# Design review: a nanobody against an archaeal S4 domain protein

The starting design was a 126-residue nanobody modelled against a helix and neighbouring loops of an RNA-binding S4 domain-containing protein from Candidatus Woesearchaeota. All structures and binding effects here were computed, not measured.

Target sequence: MTQDTSTEYIELNAFLRINGAAGTGGKVKILIKSGCVKVNGETETRNKKKLHAGDIVEYLGKEHAVKEEFIR

Starting design: EVQLQASGGGLVQAGGSLRLSCAASGRTSSILVVAWFRQAPGKEREFVTAIQWDNGKPSYTDSVKGRFTISRDNAKNTVYLEMNSLKPEDTAVYYCATLNLGPDYRYGYILLYEYWGQGTQVTVSS

Here is the predicted structure of the unmutated complex.
């Protein structure tokens, strides 16, 4: 059964604030804009990139899965 | 802690070139990235370009791609911004900044620190 909840999302900058990038929008913006973050294996520089459940965010040598609990 | 010294600003005619420098001192081994931001009068500070410290990989905002080049001098802990084909809309105070991994990074907890240099004025006249 194809899931049709693809419109539910969290923005990349919000995800990084929650998942350990030390809490401020300024620091998160530098991290994203500098090319240090990948989404699903590709470098992402857009602060407001929409992330859906199952997307993989990589930074600082670690992978982080986007879980449904971060989207609600 | 890291201290940043930005220099190389000045007045130049449209179409001209400038090279900005950002010299880093202190605990430079913790630097993850060096970035340039700029702020024109009455506008918010905006991202211009960055370079990842360890691998030299650059990132550019769209309006400067092909005109600006960021690089790092491995021997001097200094980042350069070569600005070519300058336009009046490039007029701004340019700031360098770093994002650093903190000394208390352990077991998945990350503290990131940002450090900012003083600005250097770039003025591009017609």
């Amino acid at each position: 059964m194809t899931q049709d909840t693809s419109t539910e999302y969290i923005e990349l900058n919000a995800f990084l604030r929650i998942n350990g990038a030390a809490g401020t929008g300024g620091k998160v913006k530098i991290l994203i804009k500098s090319g240090c973050v990948k989404v699903n294996g590709e470098t992402e520089t857009r602060n407001k990139k929409k992330l859906h459940a199952g997307d993989i965010v990589e930074y600082l040598g670690k992978e982080h899965a986007v879980k449904e609990e971060f989207i609600r | 802690e890291v201290q940043l010294q930005a220099s190389g600003g000045g007045l130049v005619q449209a179409g001209g070139s400038l090279r900005l420098s950002c010299a880093a001192s202190g605990r430079t081994s913790s630097i993850l990235v060096v970035a340039w931001f700029r702020q024109a009068p009455g506008k918010e500070r905006e991202f211009v370009t960055a370079i990842q410290w360890d691998n030299g990989k650059p990132s550019y905002t769209d309006s400067v791609k092909g005109r600006f080049t960021i690089s790092r001098d491995n021997a001097k802990n200094t980042v350069y911004l070569e600005m070519n084909s300058l336009k009046p809309e490039d007029t701004a105070v340019y700031y360098c900044a770093t994002l650093n991994l903190g000394p208390d990074y352990r077991y998945g907890y990350i503290l990131l620190y940002e450090y900012w240099g003083q600005g250097t004025q770039v003025t591009v006249s017609s």

Numbering runs sequentially along each chain, not by an antibody scheme. The binder's L99 lay against target K27, I30 and L31, with framework F37 also on I30 and E114 on K27. Further along the helix, binder F47 met target K33, while binder V33, A50 and S59 surrounded target S34.

Binder S59 and Q52 hydrogen-bonded to the target backbone at K33 and G35, respectively. Binder L32 and I110 rested on target L60, and binder L112 touched target A21 while its backbone bonded to K27. This was the first working design.

## Trial 1: L32D, L112F and Y113Q

With these substitutions, the binder was predicted to bind far less avidly. Binder L32 had touched target L60, L112 had met target A21 and K27, and Y113 had grazed K27. The variant could not be placed reliably. A charge beside L60 may have been costly, but its effect was not isolated.

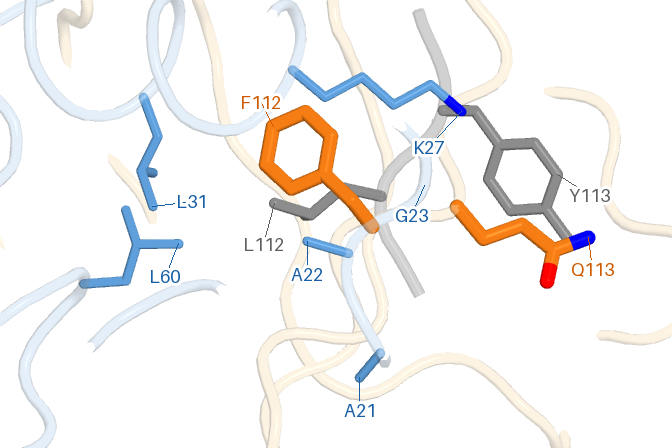
L112F and Y113Q near target A21, K27 and L31, with old side chains gray, new ones orange and target residues blue. Throughout, dashed lines are the polar contacts of just the one model drawn; only those that persist from model to model count as bonds in the text.

## Trial 2: S59L and L112G

The computed effect of this pair was much weaker binding, and no dependable binding position emerged. Leucine lacks the hydroxyl that binder S59 offered to the backbone of target K33, while glycine removed the side chain resting on target A21. Either loss could have mattered.

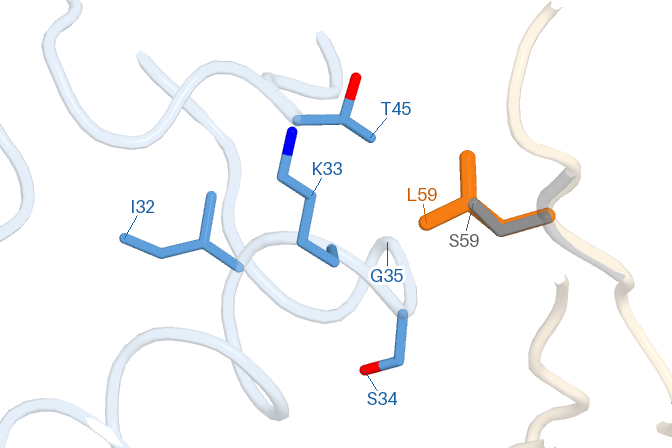
S59L laid onto the earlier pose, near target K33, S34 and G35.

## Trial 3: L32W and S59D

This pair was a large predicted setback, leaving the binder's placement uncertain. Aspartate cannot ordinarily donate a hydrogen bond, so it probably made a poor replacement for serine against the backbone of target K33. Tryptophan may also have crowded target L60, where leucine had fitted.

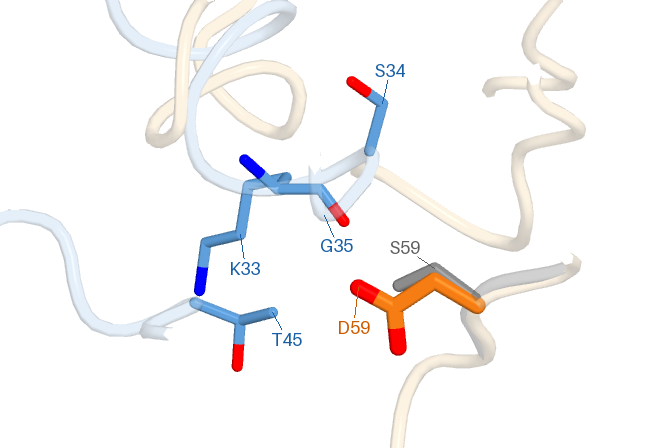
S59D laid onto the earlier pose, near target K33, S34 and T45.

## Trial 4: Q52Y, S59Y and Y105D

This variant seemed, as modelled, to bind far less strongly than the working design, and it had no trustworthy pose. Binder Q52 and S59 had bonded to the backbone of target G35 and K33, whereas Y105 had only brushed target K62. The new rings plausibly obstructed that close approach to the backbone.

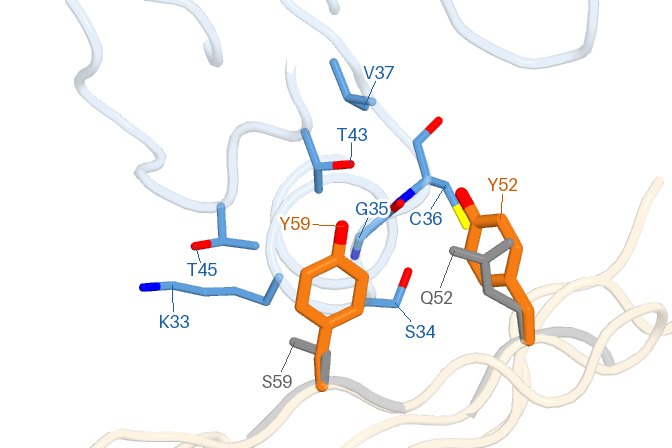
Q52Y and S59Y laid onto the earlier pose, near target K33, G35 and C36.

## Trial 5: Y105D and L112Y

With this pair, the binder was expected to bind less avidly. Binder Y112 kept the leucine's contact with target A21 and its backbone bond to K27, and also reached target L60. Binder D105 lost the tyrosine's faint touch on target K62. These contacts did not clearly explain the decline.

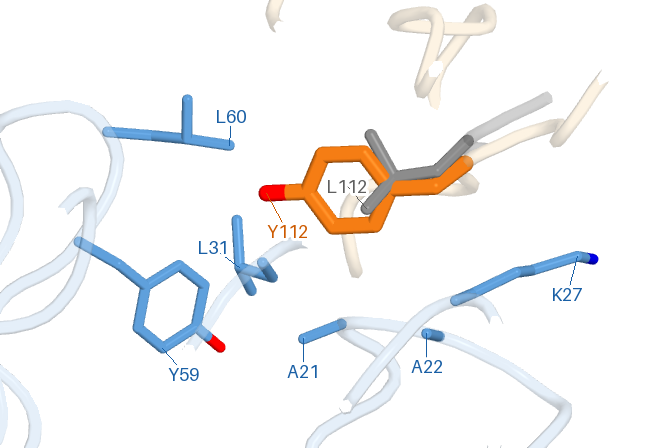
L112Y near target A21, K27 and L60.

## Trial 6: L99K and I110L

The predicted effect was that binding became much weaker, with no reliable placement. Binder L99 had covered target K27, I30 and L31, so lysine would probably have buried a charge near another lysine. I110L, beside target L60, looked milder but was not tested alone.

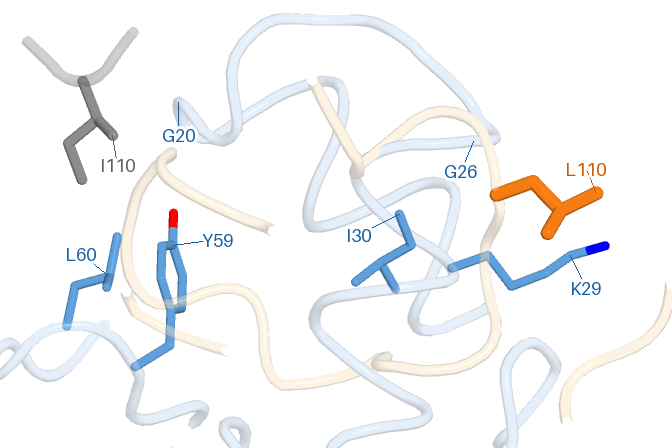
I110L laid onto the earlier pose, near target G20, Y59 and L60.

## Trial 7: V33H and Y105R

Together these made a large computed setback, and the new contacts could not be established. Histidine may have been too bulky where binder V33 had met target S34. Arginine may also have been repelled by target K62, which the tyrosine had skimmed.

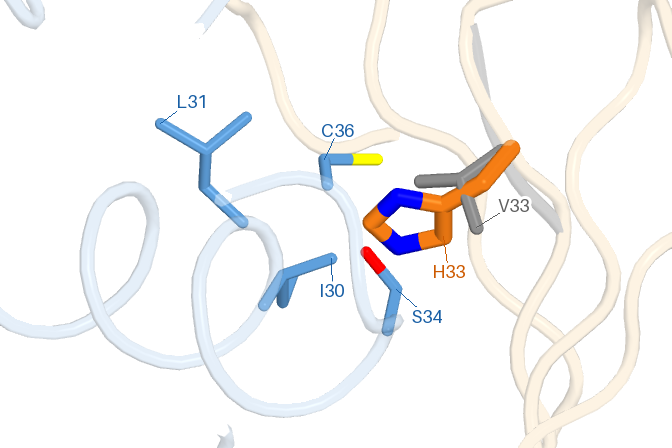
V33H laid onto the earlier pose, near target I30, L31 and S34.

## Trial 8: I110F and E114L

This variant was predicted to bind more strongly than the working design, until then the starting sequence, and replaced it. Binder F110 kept the contact with target L60 and extended to K62. Binder L114 stayed on target K27 and added I30.

Although glutamate might seem the natural partner for lysine, E114 had shown no salt bridge. Leucine plausibly suited the hydrocarbon stem of K27 and the adjacent isoleucine better, though either substitution could have supplied the gain.

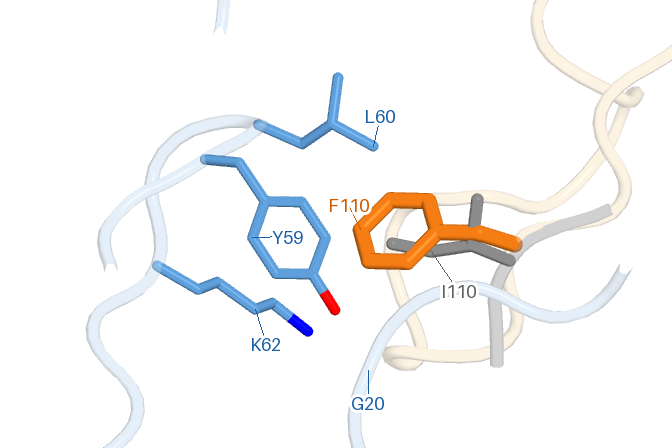
I110F near target G20, L60 and K62.

## Trial 9: V33I, Y113F and L114R

With these substitutions, the binder was expected to bind far less avidly, and its position was unresolved. In the working design, V33 had touched target I30 and S34, L114 had covered target K27 and I30, and Y113 had hardly reached K27. Arginine's charge beside K27, or isoleucine's extra bulk against the helix, could have disrupted the fit.

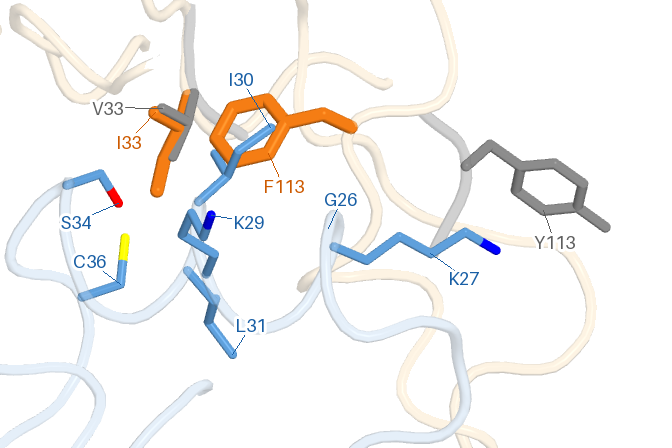
V33I and Y113F laid onto the earlier pose, near target K27, I30 and S34.

## Trial 10: S59T and Y113D

The computed effect was stronger binding, and both substitutions were carried forward. Binder T59 preserved serine's bond to the backbone of target K33 and its contact with S34. Binder D113, like the tyrosine, only grazed target K27, while binder F110 shifted from target K62 to A21.

The contacts offered little explanation. Threonine's methyl group may have steadied its hydroxyl, or aspartate may have attracted K27 at a distance.

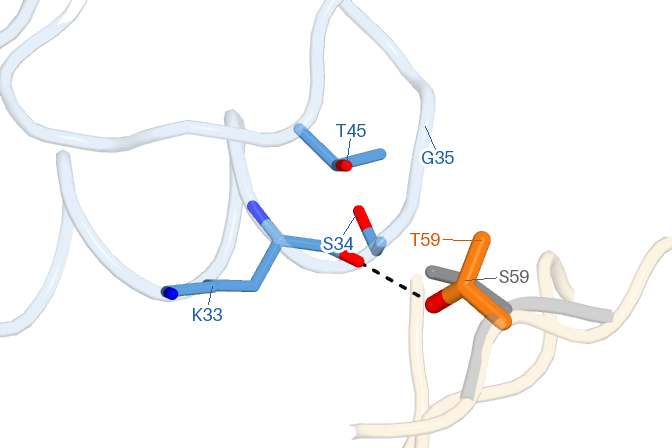
S59T near target K33, S34 and G35.

## Trial 11: T59S and L112K

This pair was a predicted setback. Binder S59 made the same contacts as threonine. Binder K112 retained the backbone bond to target K27 but gave up leucine's packing against target A22 and L31. Binder L111 settled against target A21, K27 and L31, while binder L32 left target L60. Lost nonpolar contact or the missing threonine methyl could have been responsible.

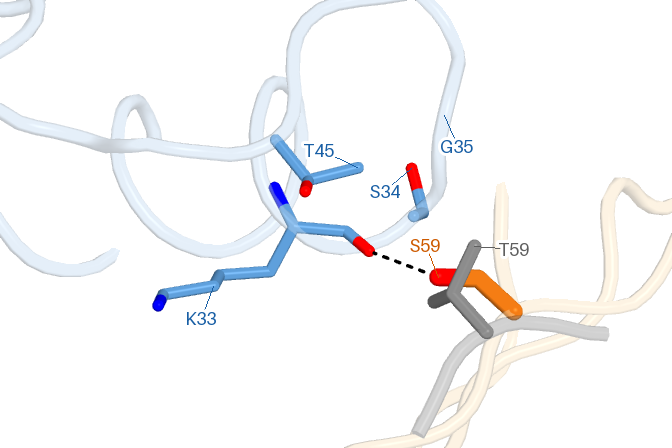
T59S near target K33, S34 and T45.

## Trial 12: L32F and A50L

This variant appeared in the prediction to bind far less strongly than the working design, with no credible pose. Binder A50 had sat directly against target S34, probably with little room for leucine. Phenylalanine may also have fitted worse than binder L32 against target L60.

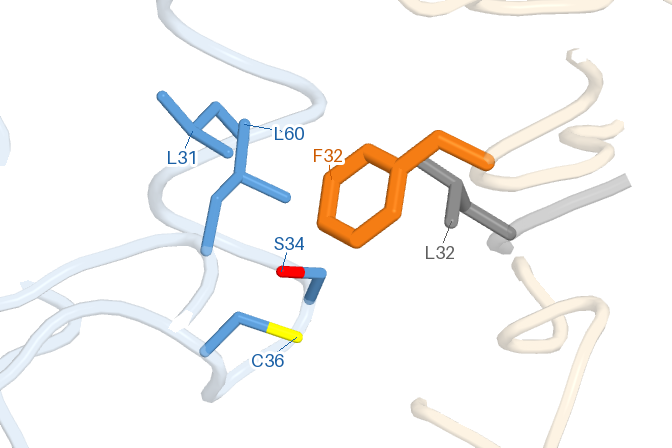
L32F near target L31, C36 and L60.

## Trial 13: Y107G, L111V and L112K

With these substitutions, the binder was predicted to bind more avidly, and all three entered the working design. Binder Y107 had made no lasting contact, but the G107 backbone hydrogen-bonded to target K62. Where binder L111 had only brushed target A21, V111 formed a backbone-to-backbone bond with it and nestled against target A22, K27 and L31.

Binder K112 kept only its backbone bond to K27, and binder F110 drew back from target A21 and L60. L112K had also been part of the setback in trial 11, which suggested that context mattered: flexible glycine and compact valine may have let CDR3 bring its backbone closer.

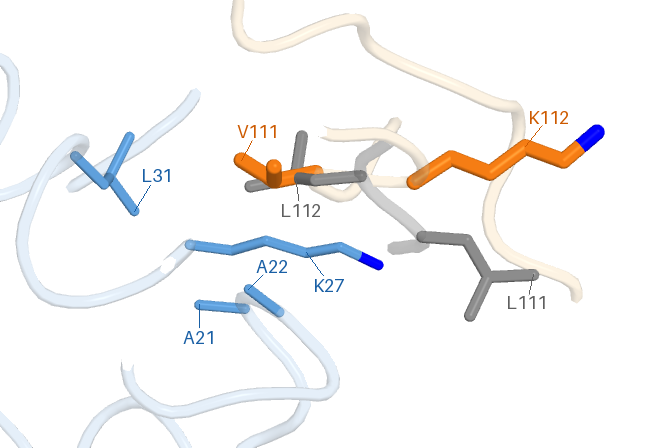
L111V and L112K near target A21, A22, K27 and L31, with the old binder laid onto the new pose.

## Trial 14: Q52F and V111M

The expected effect was much weaker binding, and the variant could not be positioned with confidence. Phenylalanine could not replace binder Q52's hydrogen bonds to the backbone of target S34 and G35. Methionine, longer than valine, may have fitted poorly against target A22, K27 and L31 and strained the backbone pairing with A21.

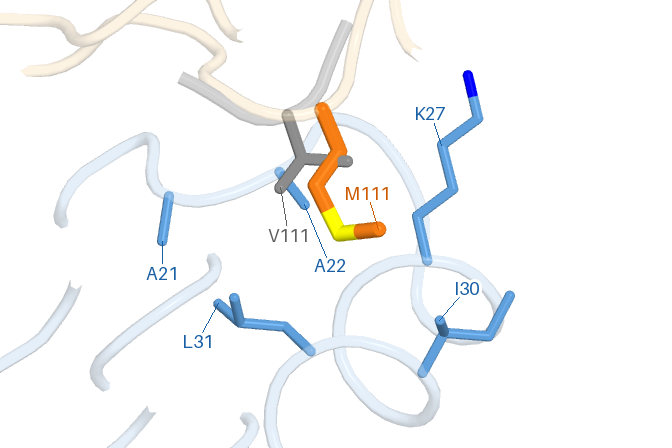
V111M near target A21, A22, K27 and L31.

## Trial 15: T59S, F110I and K112L

These reversions amounted to a computed setback. Binder S59 kept threonine's contacts. Where F110 had touched only lightly, binder I110 paired backbones with target G20 and lay against target Y59 and L60. Binder L112 regained target A22 and kept its bond to K27.

However, binder V111 lost its bond to target A21 and its contact with A22, and binder L32 lost target C36. The new contacts may have displaced a better loop arrangement.

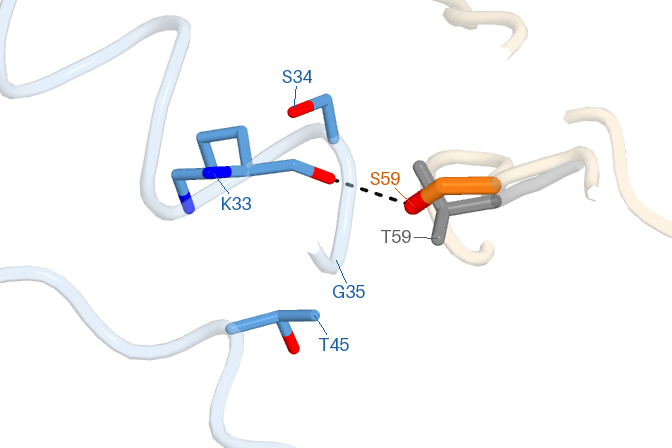
T59S near target K33, S34 and G35.

## Trial 16: L99M and G107D

This variant was modelled as binding far less strongly than the working design. Binder M99 still covered target I30 and L31 but lost K27. Binder D107 merely skimmed target K62, losing glycine's backbone bond without forming a salt bridge. That bond may have required a loop shape easier for glycine, although the two losses were not separated.

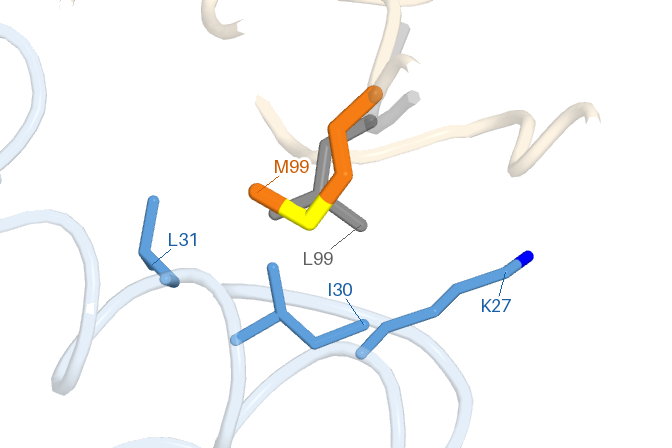
L99M near target K27, I30 and L31.

## The final design

The best design came from trial 13 and carried S59T, Y107G, I110F, L111V, L112K, Y113D and E114L. It was predicted to bind far better than the start, with a confidently modelled interface that also included binder K57 hydrogen-bonding to target T43 and binder L101 resting on target L60.

Final sequence: EVQLQASGGGLVQAGGSLRLSCAASGRTSSILVVAWFRQAPGKEREFVTAIQWDNGKPTYTDSVKGRFTISRDNAKNTVYLEMNSLKPEDTAVYYCATLNLGPDYRGGYFVKDLYWGQGTQVTVSS

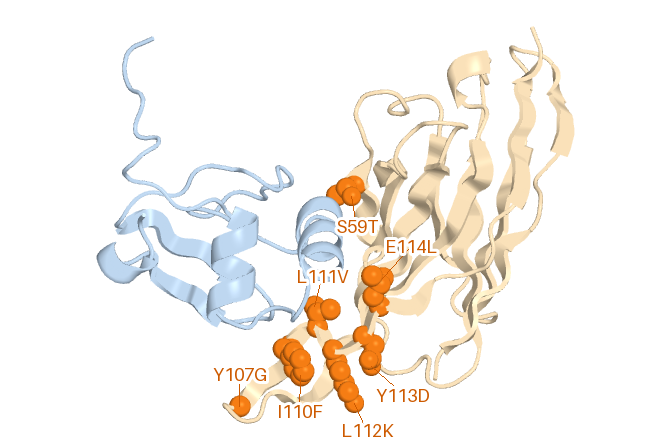
The whole final complex, with the target pale blue, the binder pale orange and side chains that differ from the start as orange spheres.

## What this target wants from a binder

Every trial combined substitutions, so preferences at single positions remained inferences. The predictions favored nonpolar cover over target K27, I30 and L31, supplied by binder F37, L99, V111 and L114. Around target K33 to G35, they favored small side chains at binder V33 and A50, with Q52 and T59 hydrogen-bonding to the target backbone. Leucine at binder position 32 suited target C36 and L60.

In CDR3, they favored backbone bonds from G107, V111 and position 112 to target K62, A21 and K27, respectively. Binder F110, K112 and D113 accompanied gains, but their side chains ended with little direct contact.

The predictions argued against positive charge at binder positions 99 and 114, added bulk at 32, 33, 50 and 111, aromatic rings at 52, and leucine, aspartate or tyrosine at 59. They also gave no support to trading an established backbone hydrogen bond for a charge that merely looked complementary.